The target was the bacterial ribonuclease VapC, with this sequence: MAKWVLDASAVLALLANERGAEQVQAALGSAVISAVNLAEVLAKLSDRGATVAELRLVRTSLDIEVRSFGERAALRASTLRGTTKSFGLSIGDRACLALALEEGLPALTTDRAWSALDVGVDVRSLR

The starting design was a 94-residue minibinder: NKDEIDRRIVNYASLLAAFRLHEKGIKLISYDESYDPETNTLTITLILKDKDGDIYTIVMTKHGVKVSGNGDDVDEVKKISDDAYADAKEVVLN

Computed backbone of the complex, before any changes:
């Protein structure tokens, strides 16, 4: 049963062994991620020089359930833009928050600014 | 069940090892997954290359980690892989 929604920054912290990696590691068996955030993770890893084999291994071996990002999720993410505009959140950030709202789950992120959001999501900052 | 737990450990250990080695400049160039239903054993074999072009092989199963290679860093690859395996066990079993 899922207990956490992860944004891309949390997964990247785990894979790069950055500050907060231990908390992400503890969450893995019970975590979900939006397909949008998975795409961001893979893009960032590619930018950092990850090989095709490494990217494929993430897809096959990371113990996180992936949630599709369809029309309903897109509409939910769009309703968050007004209340999050001043924070400069990306579509990926809003996809993560929309998933957290839909699942009724807390979101894990490395971005400390998320703790000031008033969007009905329990945000746990890793930093 | 036990077989699923064993497979999760092997999958996660392989992922952790690959990315920790990547940070050391030893990059995954290919991998293979095979499952033996008679022994309920998942085998993941990682093939990695360092900056000098030397090749390392990591074999991960529920029985542990085996490492071989023709480069100077075989002992470091083994240590990183063993640490990754131990961490994966702790995550999956807790």
């Amino acid at each position: 049963m899922a207990k956490w929604v992860l944004d891309a920054s949390a997964v990247l912290a785990l894979l790069a062994n950055e500050r907060g990696a231990e908390q992400v590691q503890a969450a893995l068996g019970s975590a979900v991620i939006s397909a949008v955030n998975l795409a961001e993770v893979l893009a960032k890893l590619s930018d950092r020089g990850a090989t095709v084999a490494e990217l494929r291994l993430v897809r096959t071996s990371l113990d996180i359930e992936v949630r599709s990002f369809g029309e309903r999720a897109a509409l939910r993410a769009s309703t968050l833009r007004g209340t999050t505009k001043s924070f400069g959140l990306s579509i990926g950030d809003r996809a993560c928050l929309a998933l957290a709202l839909e699942e009724g789950l807390p979101a894990l992120t490395t971005d400390r600014a998320w703790s000031a959001l008033d969007v009905g999501v329990d945000v746990r900052s890793l930093r | 069940n036990k077989d699923e737990i064993d497979r999760r450990i092997v999958n996660y250990a392989s992922l952790l090892a690959a990315f920790r080695l990547h940070e050391k400049g030893i990059k995954l160039i290919s991998y293979d997954e095979s499952y033996d239903p008679e022994t309920n054993t998942l085998t993941i074999t990682l093939i990695l290359k360092d900056k000098d072009g030397d090749i390392y092989t990591i074999v991960m199963t529920k029985h542990g980690v085996k490492v071989s290679g023709n480069g100077d860093d075989v002992d470091e690859v083994k240590k990183i892989s063993d640490d990754a395996y131990a961490d994966a066990k702790e995550v999956v079993l807790n």

The site was largely helical. Target Leu15, Leu57, Val58 and Leu62 formed a hydrophobic patch, flanked by Thr51 and Glu54 on one side and Gln25 and Asp63 on the other. The binder's first helix laid its own Leu15 and Phe19 on this patch, while its Arg8, Asn11 and His22 made polar contacts with target Asp63, Ser61 and Glu54, respectively. Its first strand contributed Lys27, Leu28 and Tyr31, and its second helix Val91. All structures and binding outcomes described here were computed rather than measured.

Replacing binder Ile5 with Lys was predicted to be roughly neutral for binding. Neither side chain made steady contact with the target from this first-helix position, which probably explained the indifference. The starting design remained the current lead.

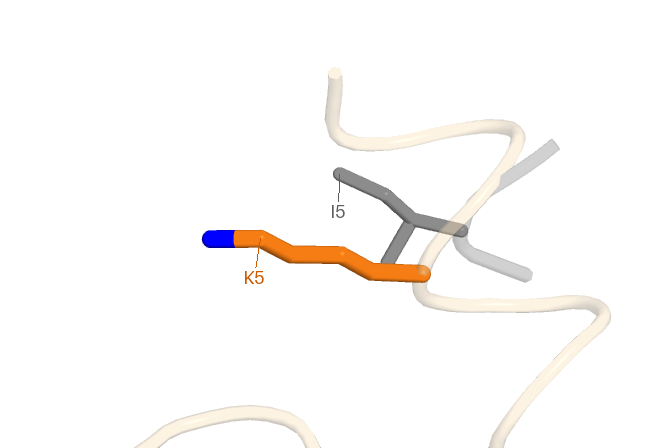
Binder Ile5 to Lys, with the old side chain gray and the new one orange; target residues, blue in close-ups, were too distant to draw. Dashes in these pictures mark polar contacts in a single prediction; the text goes by what most predictions agree on, which may be fewer bonds.

Introducing Phe19 to Val, Lys27 to Asn and Tyr31 to Gln gave much looser predicted binding. Val19 only grazed target Leu15, and Asn27 scarcely reached target Thr51. Gln31 kept the hydrogen bond to target Thr60 and the contact with Leu57 but left Arg56. Thinning the helix and strand contacts together may have been too costly, though no single replacement could be blamed.

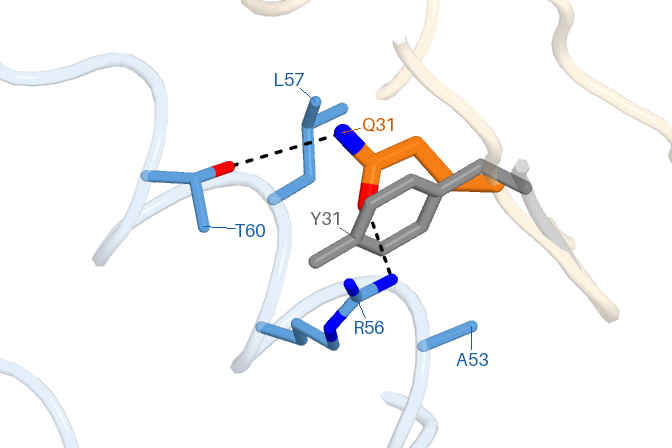
Binder Tyr31 to Gln, with target Ala53, Arg56, Leu57 and Thr60.

Phe19 to Met rendered the binder more potent in prediction. The ring had rested against target Leu15, Leu45, Glu54 and Val58, which the flexible methionine only brushed. Binder Arg8 and Tyr12 gained hydrogen bonds to the target backbone, while Arg8's salt bridge and Asn11's hydrogen bond disappeared. These exchanges did not clearly explain the gain. The design became the current lead.

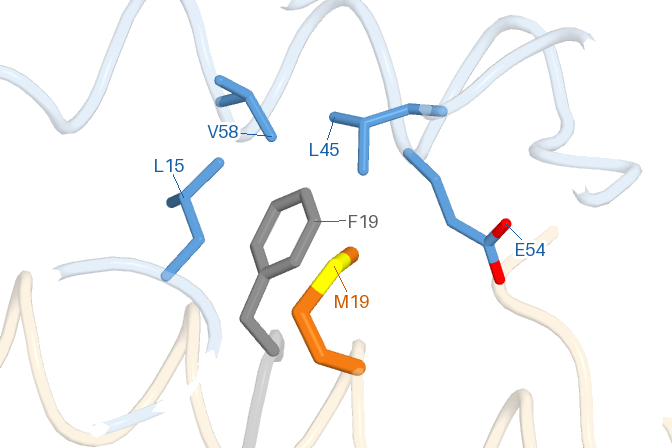
Binder Phe19 to Met, with target Leu15, Leu45, Glu54 and Val58.

For the design combining Leu16 to Phe, Ala18 to Val and Ala84 to Asn, computed affinity increased. In the first helix, position 16 moved its contact from target Asn17 to the nonpolar Leu14, and Val18 settled against target Glu54 and Leu57, which alanine had hardly reached. Position 84, in the second helix, had no steady contact either way. Fuller hydrophobic packing was a plausible cause, and all three replacements were carried forward.

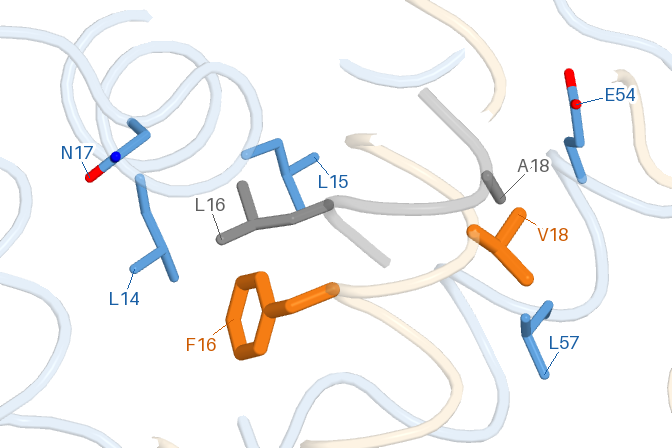
Binder Leu16 to Phe and Ala18 to Val, with target Leu14, Asn17, Glu54 and Leu57.

With His22 to Ser and Leu28 to Arg in place, the binder was expected to bind far worse, and it could not be placed reliably on the target. His22 had hydrogen-bonded to target Glu54 and the Arg48 backbone, while binder Leu28 had covered target Ala53, Glu54 and Leu57. Serine may have lacked the reach, and arginine may have put charge where a nonpolar group fitted.

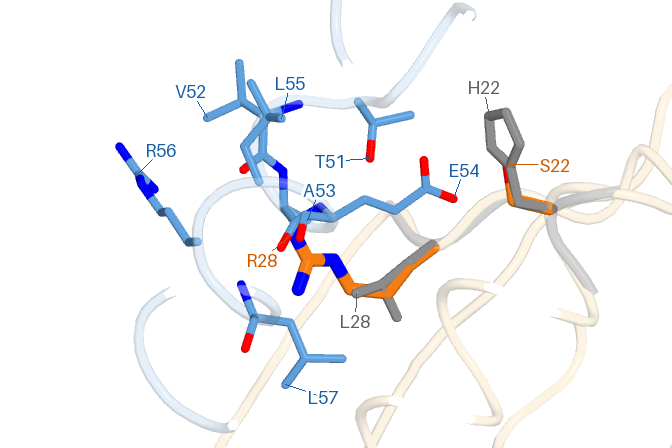
Binder Leu28 to Arg and His22 to Ser, laid onto the earlier design's pose, with target Thr51 through Leu57.

The notable effect of Tyr12 to Arg with Val91 to Arg was a stronger modelled interaction. Tyr12 had hydrogen-bonded to target Asp63; Arg12 formed a salt bridge there and also bonded to the backbone of target Leu28. Arg91 preserved valine's contact with target Gln25 and added a salt bridge to Glu22. Positive charge appeared to suit this acidic edge, although the two contributions were not separated. Both entered the current lead.

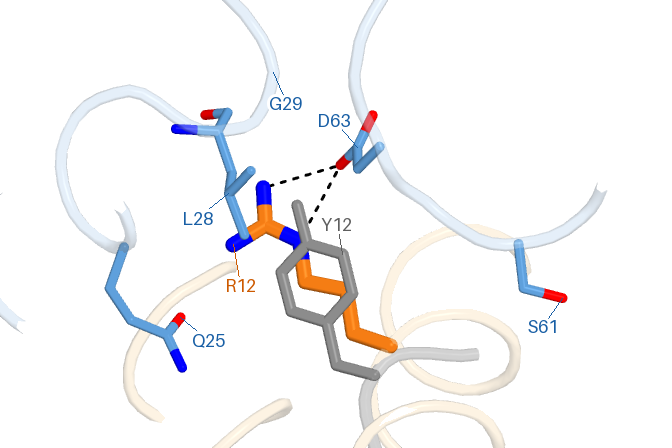
Binder Tyr12 to Arg, with target Gln25, Leu28, Gly29, Ser61 and Asp63.

Leu15 to Phe, Glu33 to Ala and Arg91 to Leu were together a large loss for predicted binding. Binder Phe15 still met target Leu15 and Val58 but gave up Leu57, Ser61 and Leu62, suggesting that a flat ring fitted the patch poorly. The strand also lost Glu33's hydrogen bond to target Thr60, and Leu91 could touch target Glu22 but not pair with its charge.

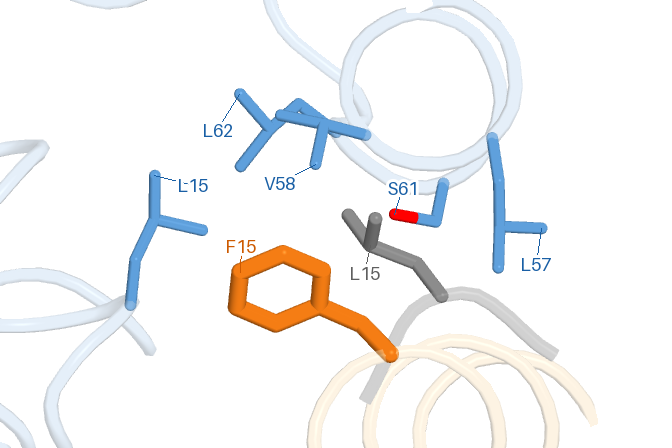
Binder Leu15 to Phe, with target Leu15, Leu57, Val58, Ser61 and Leu62.

When Arg12 to Tyr, Phe16 to Leu and Arg91 to Ala were introduced, modelled binding became far looser. Tyr12 turned toward target Leu14 and Asn17, and Leu16 met Asn17 in place of Leu14, Gln25 and Leu28. Ala91 only skimmed target Gln25. The salt bridges to target Glu22 and Asp63 vanished, including that from binder Arg8, so lost charge pairing and lost packing may both have mattered.

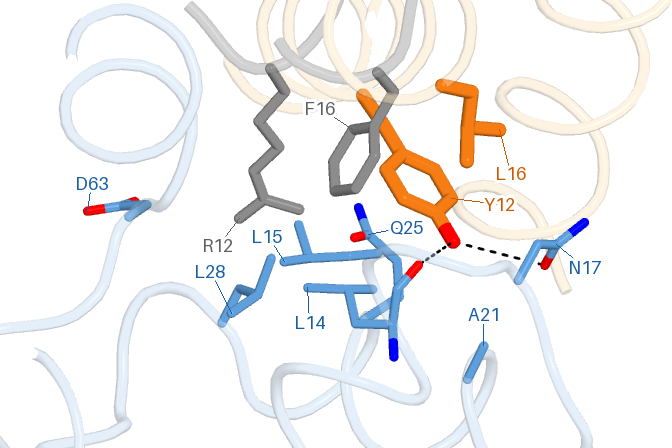
Binder Arg12 to Tyr and Phe16 to Leu, with target Leu14, Asn17, Gln25, Leu28 and Asp63.

Met19 to Ala, Lys27 to Glu and Leu28 to Glu left the binder with far lower predicted potency than the current lead, and no dependable bound arrangement emerged. Met19 had by now been resting on target Leu15 and Val58, and the two strand residues on target Thr51, Ala53, Glu54 and Leu57. The replacements removed nonpolar surface and added carboxylates that target Glu54 might repel.

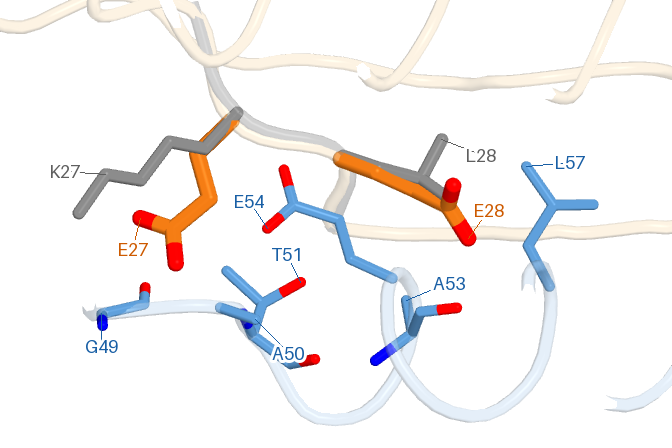
Binder Leu28 to Glu and Lys27 to Glu, laid onto the earlier design's pose, with target Thr51, Ala53, Glu54 and Leu57.

In the design carrying Leu28 to Asn, Tyr31 to Ile and Arg91 to Asn, computed affinity fell sharply. Position 28 lost its backbone hydrogen bonds to target Thr51 and Glu54. Ile31 still lay against target Leu57 but lacked tyrosine's bonds to Thr60 and the Arg56 backbone, and Asn91 gave up the salt bridge to target Glu22. A less secure strand was one likely contributor.

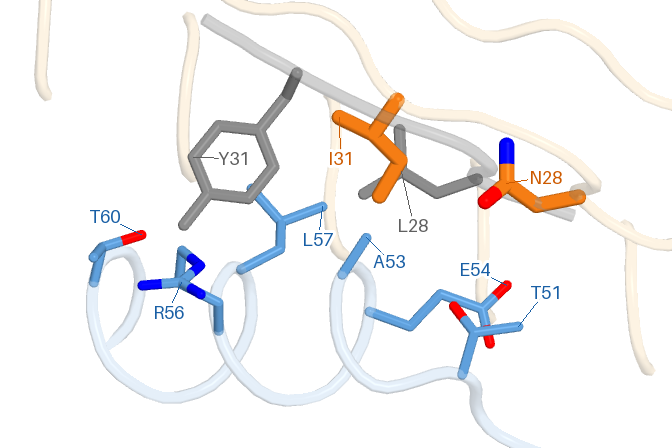
Binder Tyr31 to Ile and Leu28 to Asn, with target Thr51, Glu54, Arg56, Leu57 and Thr60.

With Arg8 to His, Leu15 to Ser and Glu23 to Val in its first helix, the binder was predicted to bind much worse. Its position on the target was uncertain, leaving only the old contacts as a guide. Glu23 had been peripheral, but Arg8 had paired with target Asp63, and binder Leu15 had filled the hydrophobic patch, a role for which small, polar serine seemed ill suited.

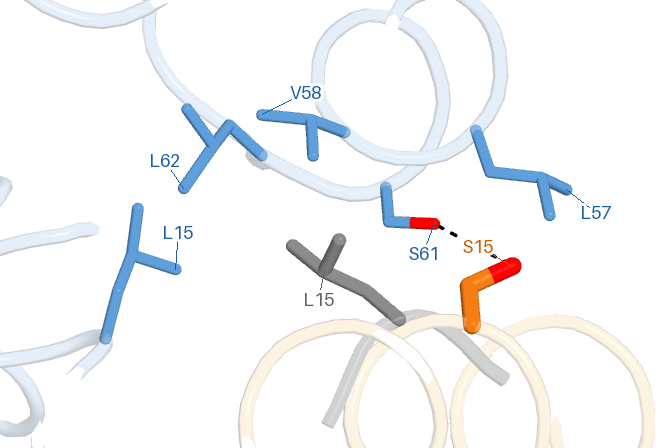
Binder Leu15 to Ser, with target Leu15, Leu57, Val58, Ser61 and Leu62.

The main consequence of Arg8 to His with Arg12 to Leu was a greatly weakened predicted interaction. Both arginines had formed salt bridges with target Asp63. Now His8 merely brushed target Gln25 and Leu12 leaned against it. Histidine is mostly uncharged at neutral pH and leucine is nonpolar, so leaving Asp63 without a positive partner was a reasonable explanation.

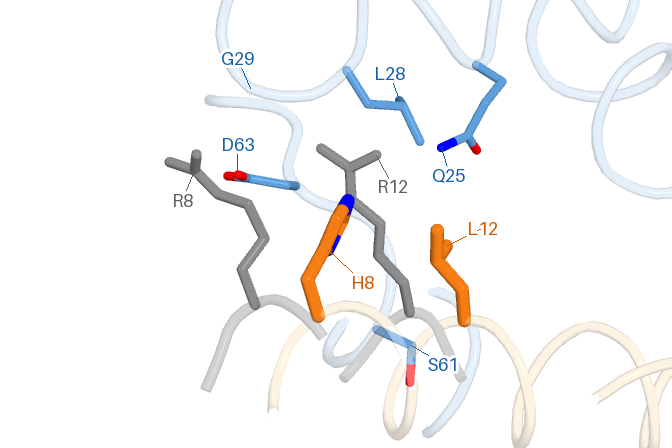
Binder Arg12 to Leu and Arg8 to His, with target Gln25, Leu28, Ser61 and Asp63.

Arg12 to Lys, Leu28 to Phe and Leu46 to Lys made the binder far less potent in prediction, with no trustworthy model of the complex. Lys12 preserved the charge that had faced target Asp63, but Phe28 added bulk where leucine had met target Ala53, Glu54 and Leu57. Leu46, in the second strand, had only grazed target Leu57, so lysine there might have disturbed the binder's own packing. The cause remained unresolved.

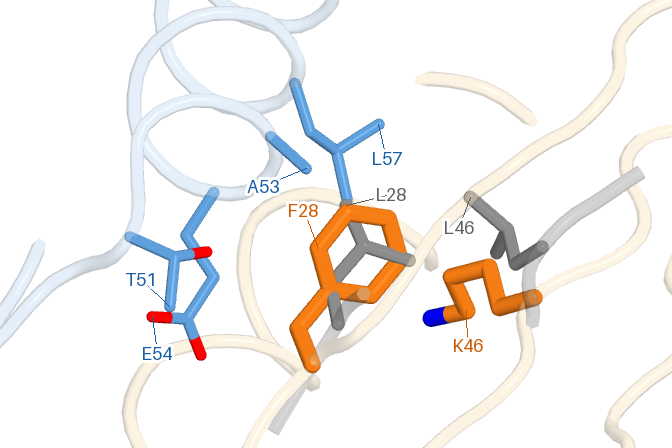
Binder Leu28 to Phe and Leu46 to Lys, with target Thr51, Ala53, Glu54 and Leu57.

The Leu28 to Val design's computed affinity was about maintained. Valine gave up packing against target Ala53 and Leu57 but retained the backbone hydrogen bonds to Thr51 and Glu54. A smaller aliphatic side chain apparently sufficed while the strand stayed attached. The current lead kept leucine.

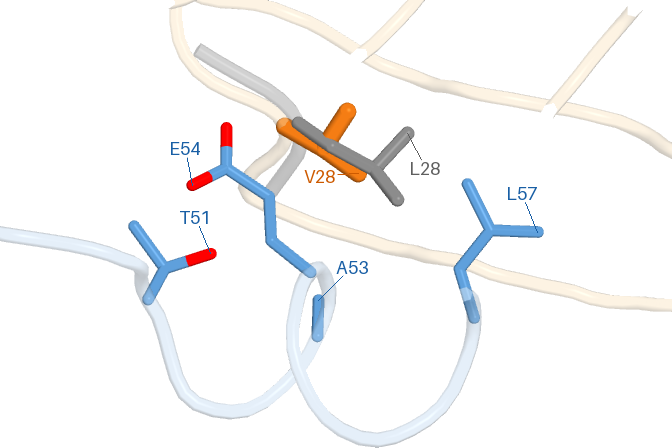
Binder Leu28 to Val, with target Thr51, Ala53, Glu54 and Leu57.

Carrying His22 to Tyr and Leu28 to Phe, the binder was expected to bind far worse. Tyr22 lost histidine's hydrogen bond to target Glu54. Phe28 covered the same target residues as leucine, yet the backbone bonds to target Thr51 and Glu54 were gone. The larger rings may have held the binder too far off for these short-range polar contacts.

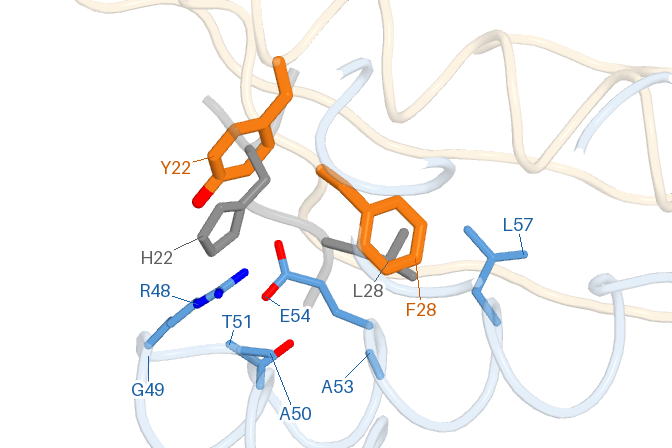
Binder Leu28 to Phe and His22 to Tyr, with target Arg48, Thr51, Ala53, Glu54 and Leu57.

Leu15 to Phe, Leu28 to Lys and Leu46 to Val amounted to a large predicted loss, and the bound orientation could not be established. Leu46 had scarcely met the target, whereas the other two leucines had converged on target Leu57 from helix and strand. A rigid ring and a charged side chain plausibly disrupted that shared surface.

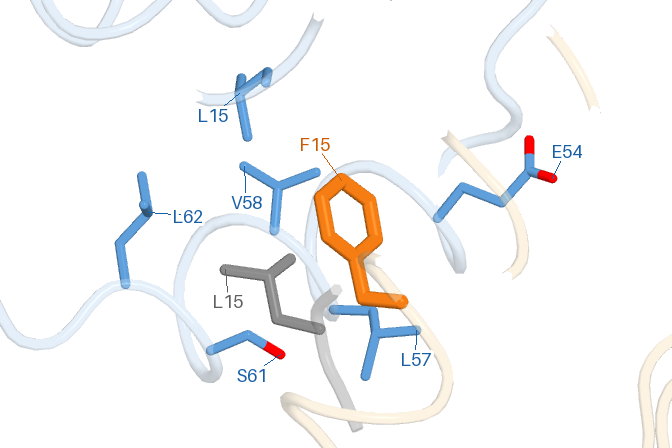
Binder Leu15 to Phe, with target Leu15, Glu54, Leu57, Val58, Ser61 and Leu62.

Introducing Asp87 to Ser left modelled binding about steady. Both side chains only skimmed target Gln25 from the second helix, so the negative charge seemed to matter little. The replacement was not retained.

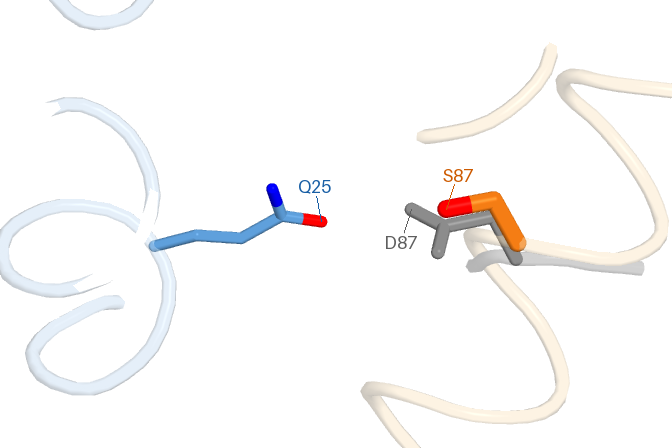
Binder Asp87 to Ser, with target Gln25.

Ile29 to Val left the binder about as potent as the current lead in prediction. Either residue made only glancing contact with target Ala53 from the first strand, and valine preserved the branched shape that suits strands. The lead was unchanged.

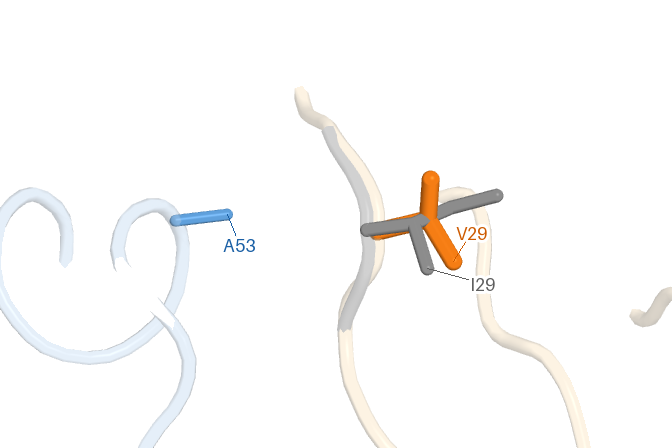
Binder Ile29 to Val, with target Ala53.

The Arg12 to Asn design's predicted affinity was roughly maintained. Asn12 hydrogen-bonded to target Gln25 instead of engaging target Leu28 and Asp63, and binder Arg91 lost its salt bridge to target Glu22. Binder Arg8 still paired with Asp63, which, along with the new hydrogen bond, may have been enough. The current lead kept arginine.

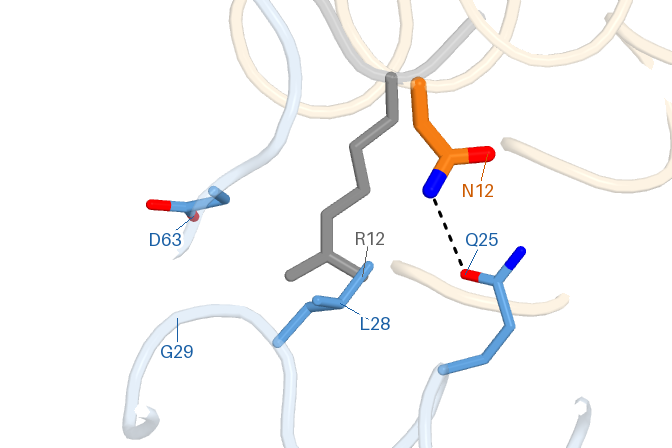
Binder Arg12 to Asn, with target Gln25, Leu28, Gly29 and Asp63.

The best design overall combined Tyr12 to Arg, Leu16 to Phe, Ala18 to Val, Phe19 to Met, Ala84 to Asn and Val91 to Arg. It was predicted to bind far better than the starting design, through a confidently modelled interface.

Its sequence was: NKDEIDRRIVNRASLFAVMRLHEKGIKLISYDESYDPETNTLTITLILKDKDGDIYTIVMTKHGVKVSGNGDDVDEVKKISDDNYADAKERVLN

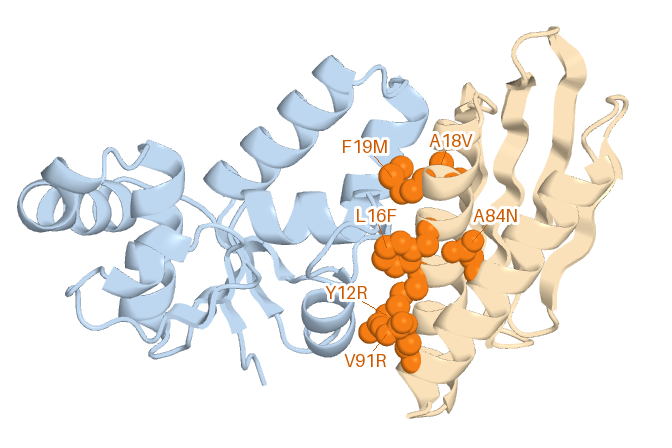
The whole final complex, with the target pale blue, the binder pale orange and side chains that differ from the start as orange spheres.

The predictions favored a binder with a closely fitted nonpolar centre. Binder Leu15 lay on the target's hydrophobic patch, supported by aromatic Phe16, compact Val18 and flexible Met19, of which only the methionine showed its benefit in isolation. On the strand, they favored an aliphatic residue at position 28, leucine or valine, with its backbone bonded to target Thr51 and Glu54. Nearby, binder His22 supplied a hydrogen bond to target Glu54, and binder Tyr31 and Glu33 did so to target Thr60.

At the acidic edge, the predictions favored a positive partner for target Asp63. The best design had arginines at binder positions 8, 12 and 91, although the salt bridges of the latter two appeared dispensable when Asn12 was present and Arg8 remained. The changes to avoid, all inferred from combined replacements, were serine or phenylalanine at binder position 15, charged, polar or aromatic residues at 28, small side chains at 19, replacement of His22 or Tyr31, and removal of both arginines facing target Asp63.